Tuning a minibinder against a GYD domain-containing protein

The binder covers a largely helical surface of its target, a GYD domain-containing protein. Leucine, valine, methionine and alanine make much of this surface hydrophobic, while arginines and polar loops line its edge. The 71-residue minibinder lays its third helix across the patch, with its other two helices touching the margins. All structures and binding outcomes here are computer predictions, not measurements.

Target sequence: MPRFILELAPSNGFYKSLVDNPRDRMTELAPVMQQAGLTWEQRYYVVGENKLIDIVSGDSDAVQALLLAVMSSPGFASATCRQITTSAETVPILQRAKESSFRPPSSS

Starting binder sequence: MSLALTKEEKAEIKELAEELAEAFPKASLKEIKKKIKKLIKKLAKKNPSEKDFYYEVFVLIFFKALKKYMK

A model of the two together, with the target as the first chain:
């Protein structure tokens, strides 16, 4: 299942709200996340920046829908999304690249 | 259990999210943001500190609705 890194800039008031009432937002959102069918691995807050990072997995149609939902929310000022792979997930990708490089067309 | 979304609040967000997902892409992102902002301001009147939580709840519900209507 493809994995993605979402980098989000929350709008004004996001961190103040959490400081005023400290909570684990992922735990708080868990019931809605389960009903939405989102595979959400982890959220990180980037120290010193107005940025948080969500690691999610799903097919590209699902991640596209998630991006549109984020971009539609006034709660986020900006969002970017890129596909990522773990070291282990990258091995079969490297193997395919090796096979292409080591198996030239029959003319050589 | 810190803050629980009431059944009524969830239903209001879901109703709007499904309406907007069905109308997309005819409804612009600006129009979508405006309608969501209006609803969340209404819901947050009772609990002003919950505005960002309601926005995140909207994202997840709208994501589910978009998956349904984009197919």
């Amino acid at each position: 299942m493809p994995r993605f890194i979402l980098e989000l800039a929350p709008s004004n008031g996001f961190y103040k709200s959490l400081v005023d009432n400290p909570r684990d937002r992922m735990t708080e959102l868990a019931p809605v996340m389960q009903q939405a069918g989102l595979t959400w691995e982890q959220r990180y807050y980037v120290v010193g920046e107005n940025k948080l990072i969500d690691i999610v997995s799903g097919d590209s149609d699902a991640v596209q829908a998630l991006l549109l939902a984020v971009m539609s929310s006034p709660g986020f000022a900006s969002a970017t999304c890129r596909q990522i792979t773990t070291s282990a997930e990258t091995v079969p990708i490297l193997q395919r690249a090796k096979e292409s490089s080591f198996r030239p067309p029959s003319s050589s | 259990m810190s803050l629980a979304l009431t059944k009524e609040e969830k239903a209001e967000i879901k109703e709007l999210a499904e309406e907007l997902a069905e109308a997309f892409p005819k409804a612009s992102l600006k129009e979508i943001k405006k309608k969501i902002k209006k609803l969340i301001k209404k819901l947050a009147k009772k609990n002003p500190s919950e505005k960002d939580f309601y926005y995140e709840v909207f994202v997840l519900i709208f994501f589910k609705a978009l998956k349904k209507y984009m197919k």

Each variant carries one or more swaps in the binder and is compared with the reference, the best design so far, which is initially the starting sequence.

The first variant combines F53Y, E56M, F63Y and K64L. In the reference, Phe53 lies against target Arg25, Glu28 and Leu29, and Glu56 forms salt bridges with target Arg25 and Arg43. Phe63 nestles among target Ala36, Leu38, Ala62, Ala65 and Leu66, while Lys64 hydrogen-bonds to the backbone of target Gln35. The variant is predicted to bind far worse. No reliable bound structure emerges. Losing the salt bridges is a plausible cause, but the blame cannot be divided among the swaps.

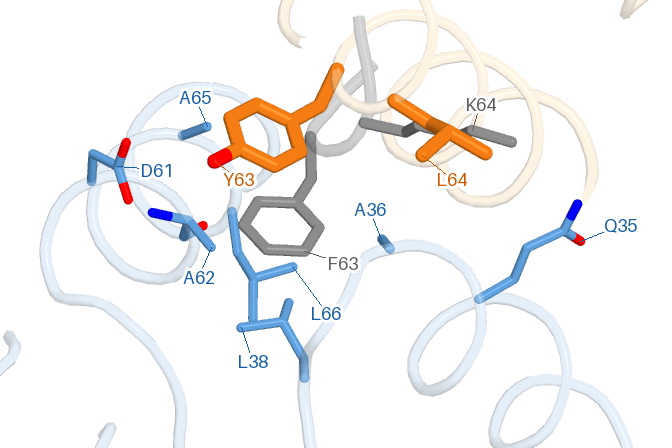
F63Y and K64L near target Gln35, Ala36, Leu38 and Ala62, with old side chains in gray, new ones in orange and target residues in blue. The close-ups each come from a single predicted structure, whose polar contacts are dashed; some don't hold up in repeat predictions, and the text doesn't count them.

Next come L3V, K33R, L60E and F62H. Leu3 grazes target Arg23 and Glu28, and Lys33 hydrogen-bonds to the backbone of target Met71. Leu60 rests on target Leu29, Val32 and Met33, and Phe62 on target Ala69 and Ser72. Predicted binding is much weaker. The binder's placement becomes uncertain, perhaps because Glu60 would push a charge into a hydrophobic patch.

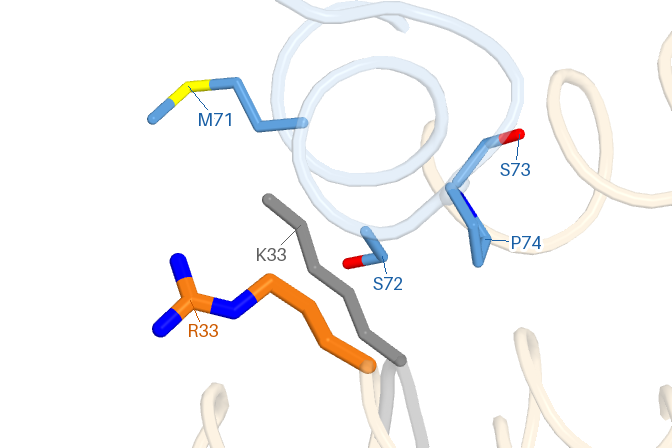
K33R, overlaid on the reference pose, beside target Met71, Ser72 and Pro74.

Another variant groups K10T, K33S, E50D and F62L. Lys10 hydrogen-bonds to target Gln35, Glu50 pairs with target Arg23 while sitting near the like-charged target Glu28, and Lys33 and Phe62 both touch target Ser72. The set underperforms badly in silico. There is no dependable complex to inspect, though every swap shortens a contacting side chain, so small losses may add up.

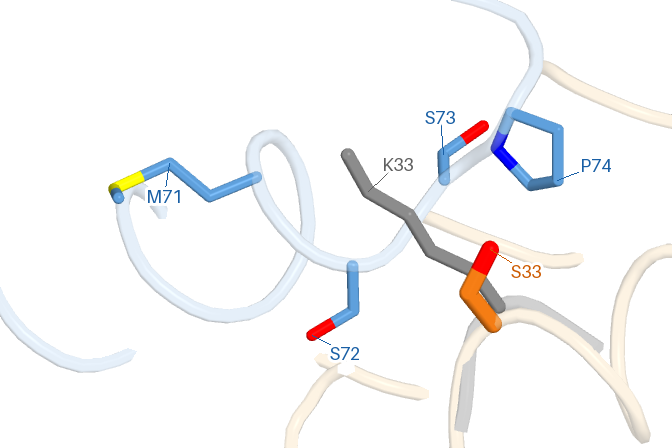
K33S, placed on the reference pose, with target Met71 through Pro74.

K37L, E50D, D52N and F62N revisit Glu50 and Phe62, and also change Lys37, which skims target Pro74, and Asp52, which leans on target Phe14. This variant is predicted to bind much worse. Its contacts cannot be assigned, but a polar asparagine may be a poor substitute for the ring covering target Ala69.

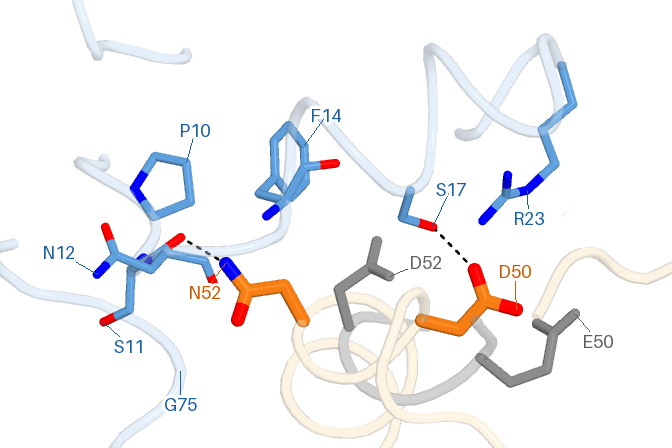
D52N and E50D near target Phe14, Ser17 and Arg23.

F53Y alone adds a hydroxyl to the ring lying against target Arg25, Glu28 and Leu29. Predicted binding is weaker. Tyr53 keeps the same neighbors, and binder Lys37 settles onto target Pro74, so the contacts do not explain the decline.

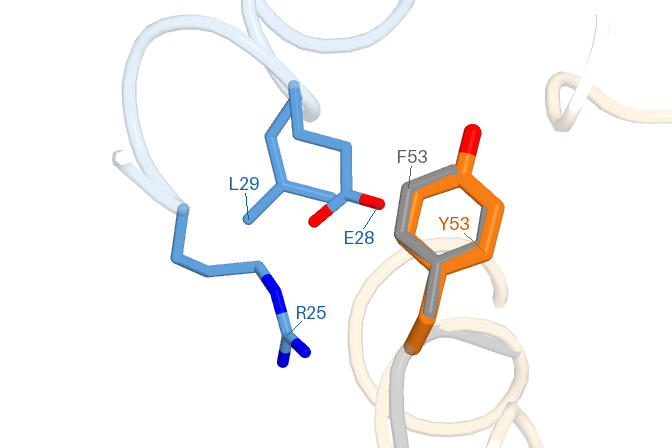
F53Y against target Arg25, Glu28 and Leu29.

F53Y then appears with K33R, D52L and L60N. These replace the lysine bonded to target Met71, the aspartate beside target Phe14 and the leucine on target Leu29, Val32 and Met33. The combination underperforms by a wide margin in silico, with no well-defined binding mode. F53Y is already unfavorable alone, and a polar Asn60 facing hydrophobic side chains probably adds to the cost.

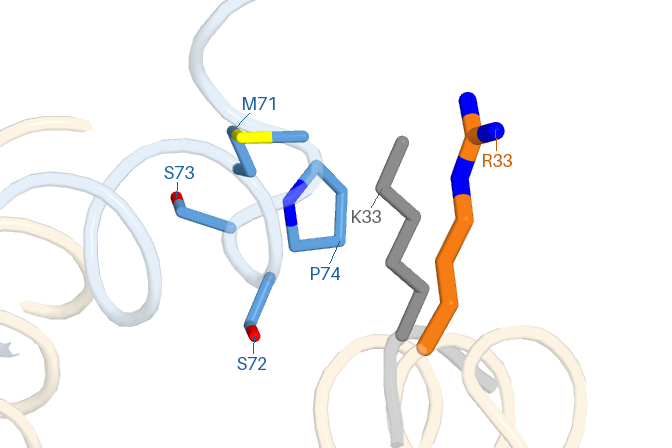
K33R, superimposed on the reference pose, near target Met71 and Ser72.

F63L trims the ring seated among target Ala36, Leu38, Ala62, Ala65 and Leu66. The variant is predicted to bind far worse, and the binder no longer has a clear position. Leucine is still hydrophobic, which suggests that this alanine-rich hollow needs the size and flat shape of phenylalanine as well.

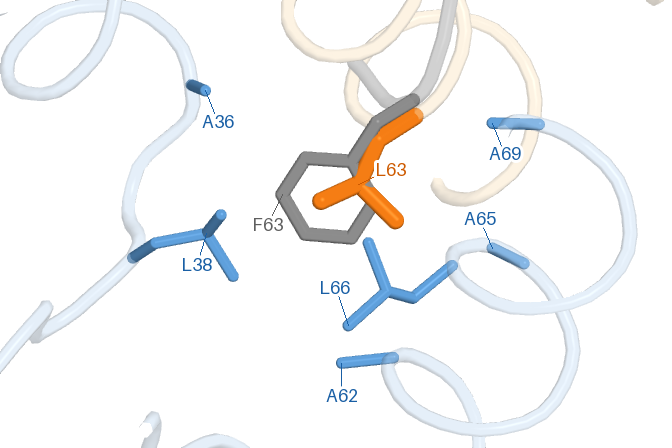
F63L among target Ala36, Leu38, Ala62, Ala65 and Leu66.

In the first helix, K10L replaces the lysine that hydrogen-bonds to target Gln35. It underperforms in silico. Leu10 finds no lasting partner, although binder Leu29 now meets target Ser72 and binder Val59 meets target Phe76. The lost polar link apparently matters more than this extra packing.

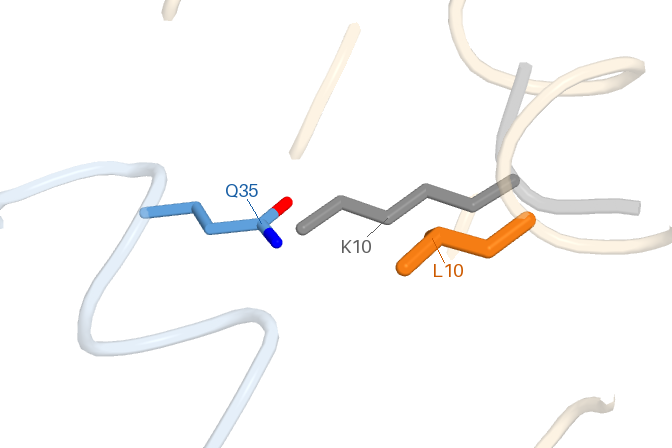
K10L beside target Gln35.

D52W puts a large aromatic side chain near the start of the third helix, where aspartate touches target Phe14. The variant is predicted to bind worse. Trp52 hydrogen-bonds to target Ser11 and spreads over target Asn12, Gly13 and Phe14. Binder Leu29 gains target Ser72, but binder Ile61 loses target Val32. The bulky ring may shift the helix, gaining local contacts at the expense of the overall fit.

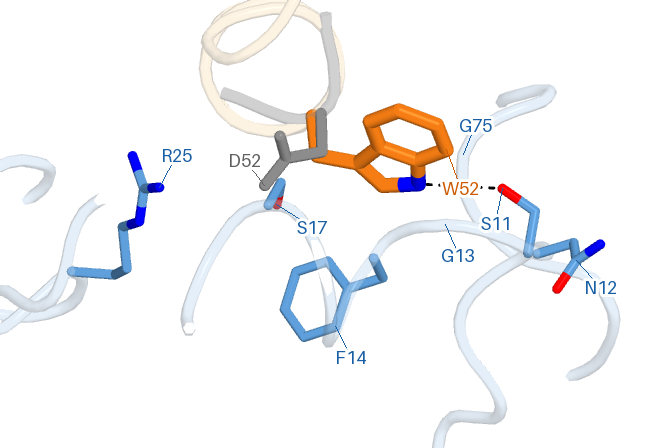
D52W alongside target Ser11, Asn12, Gly13 and Phe14.

The same swap is then combined with K33I, F63E and M70F. Lys33 bonds to target Met71, Phe63 fills the hollow by target Leu38, and Met70 rests on target Ala65. Predicted binding is far weaker. No trustworthy arrangement is found, and a charged glutamate in a hollow where even leucine falls short is a likely contributor.

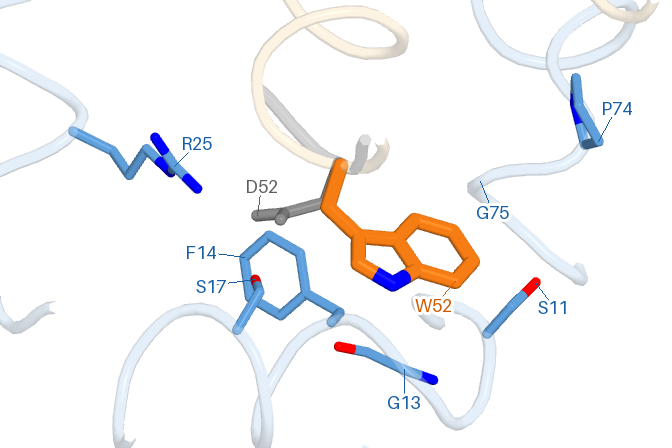
D52W with target Ser11, Gly13, Phe14 and Arg25.

L3K, K10L, F53S and F62L alter the leucine near target Arg23, the lysine bonded to target Gln35, and the rings on target Leu29 and Ala69, respectively. This variant is predicted to bind worse, though it keeps a defined pose. Lys3 and Leu10 make no persistent contact, Ser53 trades the ring's packing for a backbone hydrogen bond with target Arg25, and Leu62 holds target Ala69 but not Ser72. Elsewhere, binder Leu29 reaches target Ser72, Asp52 bonds to the backbone of target Gly13, and Glu50 bonds to target Ser17 and escapes target Glu28. However, binder Val57 and Ile61 both leave target Val32. The new polar links seem not to repay the lost hydrophobic contact.

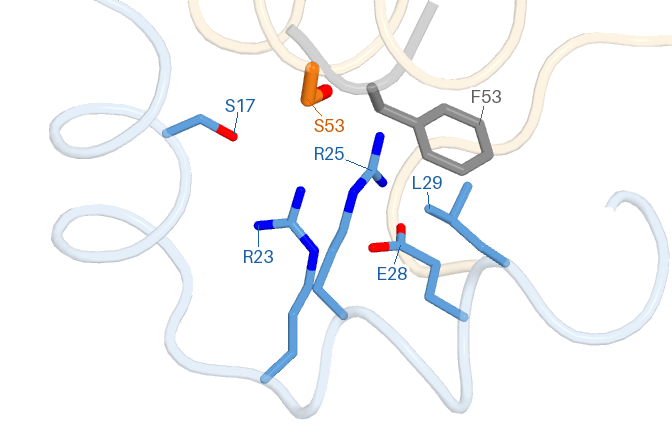
F53S near target Arg25, Glu28 and Leu29.

L60Q puts an amide where leucine meets target Leu29, Val32 and Met33. In silico, it underperforms severely, and no convincing complex forms. Glutamine would probably have to shed water here without finding hydrogen-bond partners, a reading that also fits the earlier variants with glutamate and asparagine.

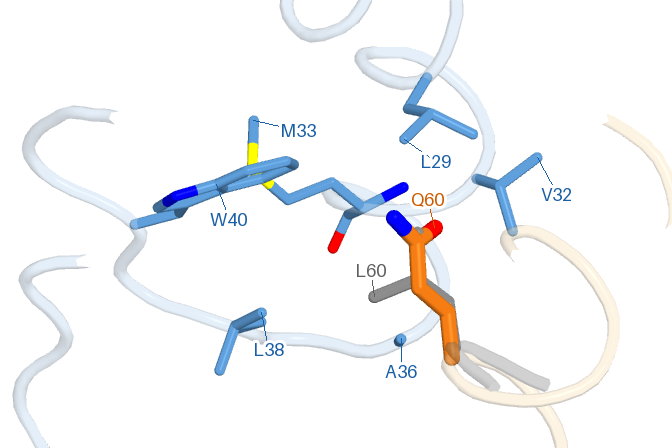
L60Q, laid over the reference pose, facing target Leu29, Val32 and Met33.

I32G removes a side chain in the second helix that only brushes target Ser72. Predicted binding is much weaker, and the pose is unresolved. So faint a contact does not account for this. Glycine makes a backbone more flexible and may destabilize the binder's own helix.

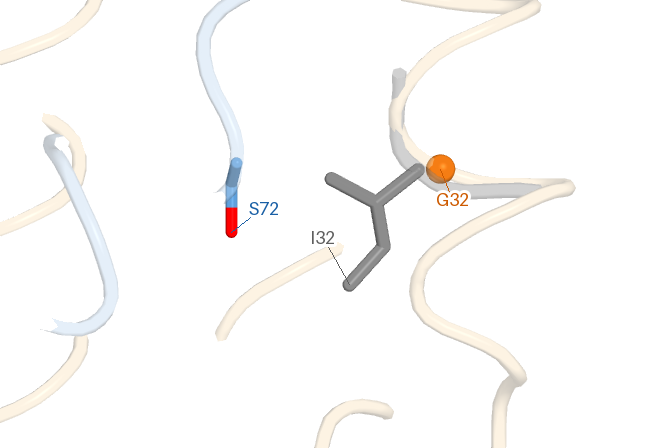
I32G, overlaid on the reference pose, near target Ser72.

K33P, L60F, K64R and M70L change the lysines bonded to the backbones of target Met71 and Gln35, the leucine on target Val32 and the methionine on target Ala65. The variant is predicted to bind far worse. Without a reliable structure the cause stays open, but proline could disrupt the second helix and Phe60 could crowd its site.

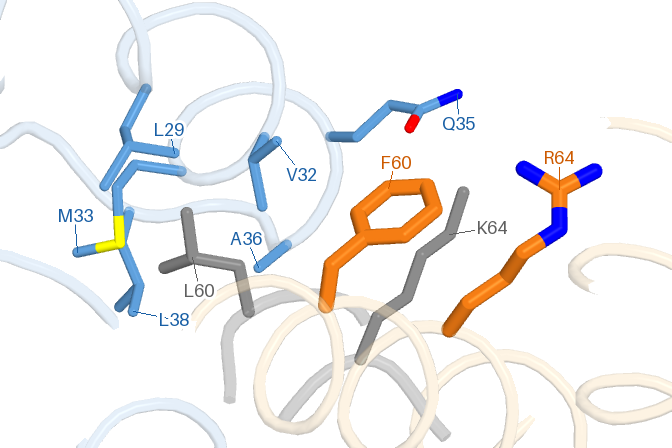
L60F and K64R along target Leu29, Val32, Met33 and Gln35.

S2D and L3D make the binder's N-terminus more acidic where it lightly touches target Arg23 and Glu28. They come with F53Q and F63W, which replace the rings on target Leu29 and by target Leu38. Together they underperform heavily in silico, leaving the binding geometry uncertain. Tryptophan may overfill the hollow while glutamine gives up hydrophobic packing, though neither effect is isolated.

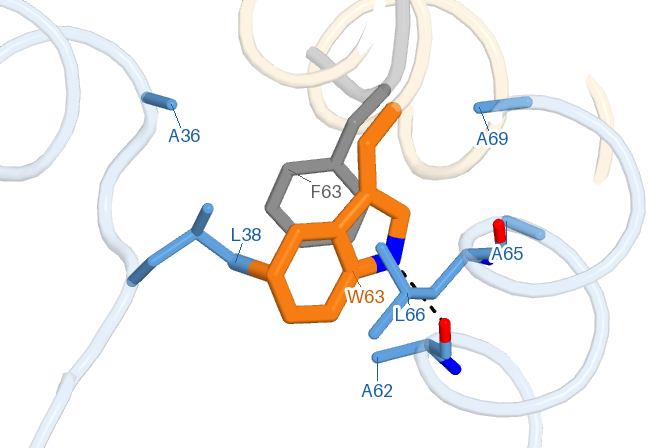
F63W among target Ala36, Leu38, Ala62 and Leu66.

D52S exchanges the aspartate on target Phe14 for a small, neutral serine. The variant is predicted to bind better and becomes the reference. Ser52 still touches target Phe14 and adds a hydrogen bond to target Arg25. Binder Glu50 bonds to target Ser17 and is no longer close to target Glu28, while binder Leu29 meets target Ser72. Unlike tryptophan, a compact polar side chain may suit this corner without disturbing the helix's grip on target Val32.

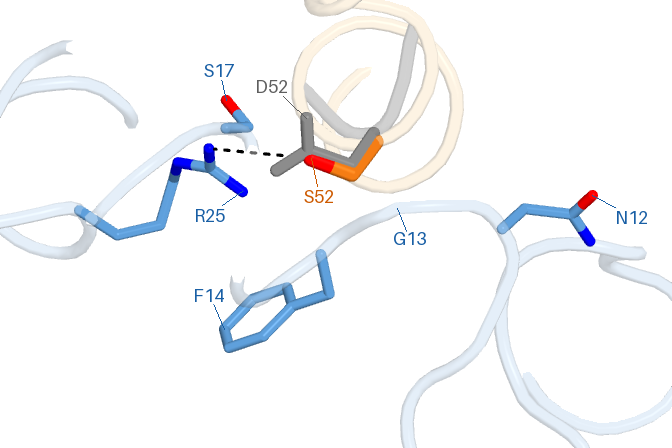
D52S with target Phe14, Ser17 and Arg25.

With Ser52 carried forward, the next variant adds L3F, A27I, I32K and K37R. Leu3 grazes target Arg23 and Glu28, Ala27 has no consistent target partner, Ile32 skims target Ser72, and Lys37 lies on target Pro74. It outperforms the reference in silico, and all four swaps are kept. Phe3 and Lys32 remain peripheral, Ile27 makes no lasting target contact, and Arg37 stays on target Pro74. Binder Ser49 gains a backbone hydrogen bond with target Ser17. These contacts do little to explain the gain, and no single swap can take the credit. Lysine suits helices, so its acceptance at position 32 fits the idea that glycine harmed the fold.

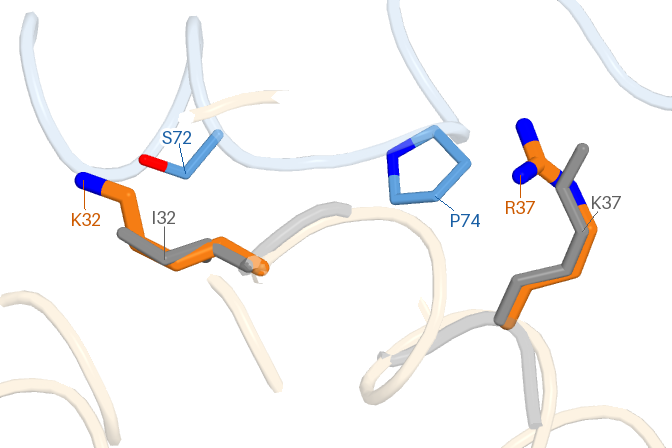
K37R and I32K beside target Ser72 and Pro74.

On this new reference, F62M substitutes a flexible chain for the ring covering target Ala69 and Ser72. Predicted binding is far weaker, with no settled pose, so Phe62 stays. A broad, rigid ring probably covers these small residues best, although one earlier variant with leucine here did retain a pose.

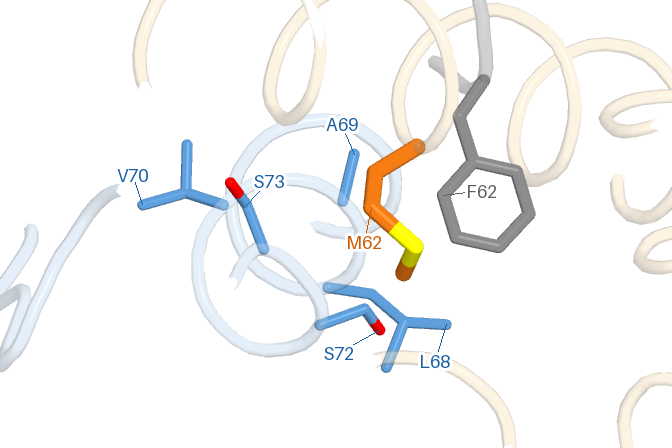
F62M, superimposed on the reference pose, near target Leu68, Ala69 and Ser72.

The best design overall carries L3F, A27I, I32K, K37R and D52S. It is predicted to bind far better than the starting design, and its interface is modelled with confidence.

Final binder sequence: MSFALTKEEKAEIKELAEELAEAFPKISLKEKKKKIRKLIKKLAKKNPSEKSFYYEVFVLIFFKALKKYMK

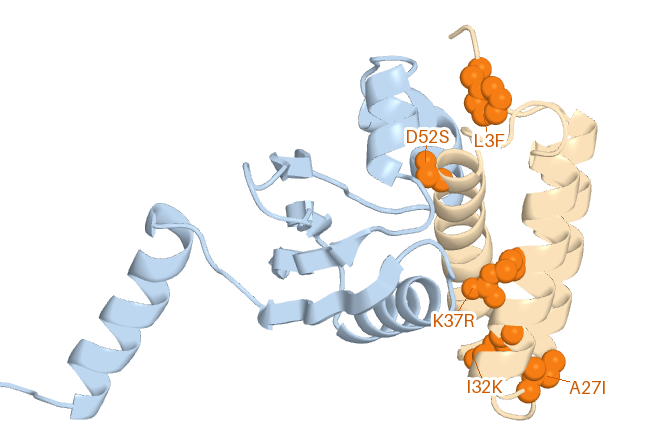
The whole final complex, with the target in pale blue, the binder in pale orange and side chains that differ from the start as orange spheres.

For this target, the predictions favor a helix with a closely fitted hydrophobic face. Single swaps point to binder Leu60 against target Leu29, Val32 and Met33, binder Phe62 over target Ala69 and Ser72, and binder Phe63 in the hollow by target Leu38. They also prefer phenylalanine to tyrosine at binder position 53.

Around that core, the predictions favor polar partners: a small serine at binder position 52 for target Arg25, and binder Lys10 for target Gln35. The best design also keeps salt bridges from binder Glu56 to target Arg25 and Arg43 and from binder Glu50 to target Arg23, though neither glutamate is tested alone. Peripheral binder positions 3, 27, 32 and 37 have room for change. The predictions argue against polar side chains at position 60, replacing the rings at 62 or 63, bulk at 52, and glycine at 32 in the supporting helix.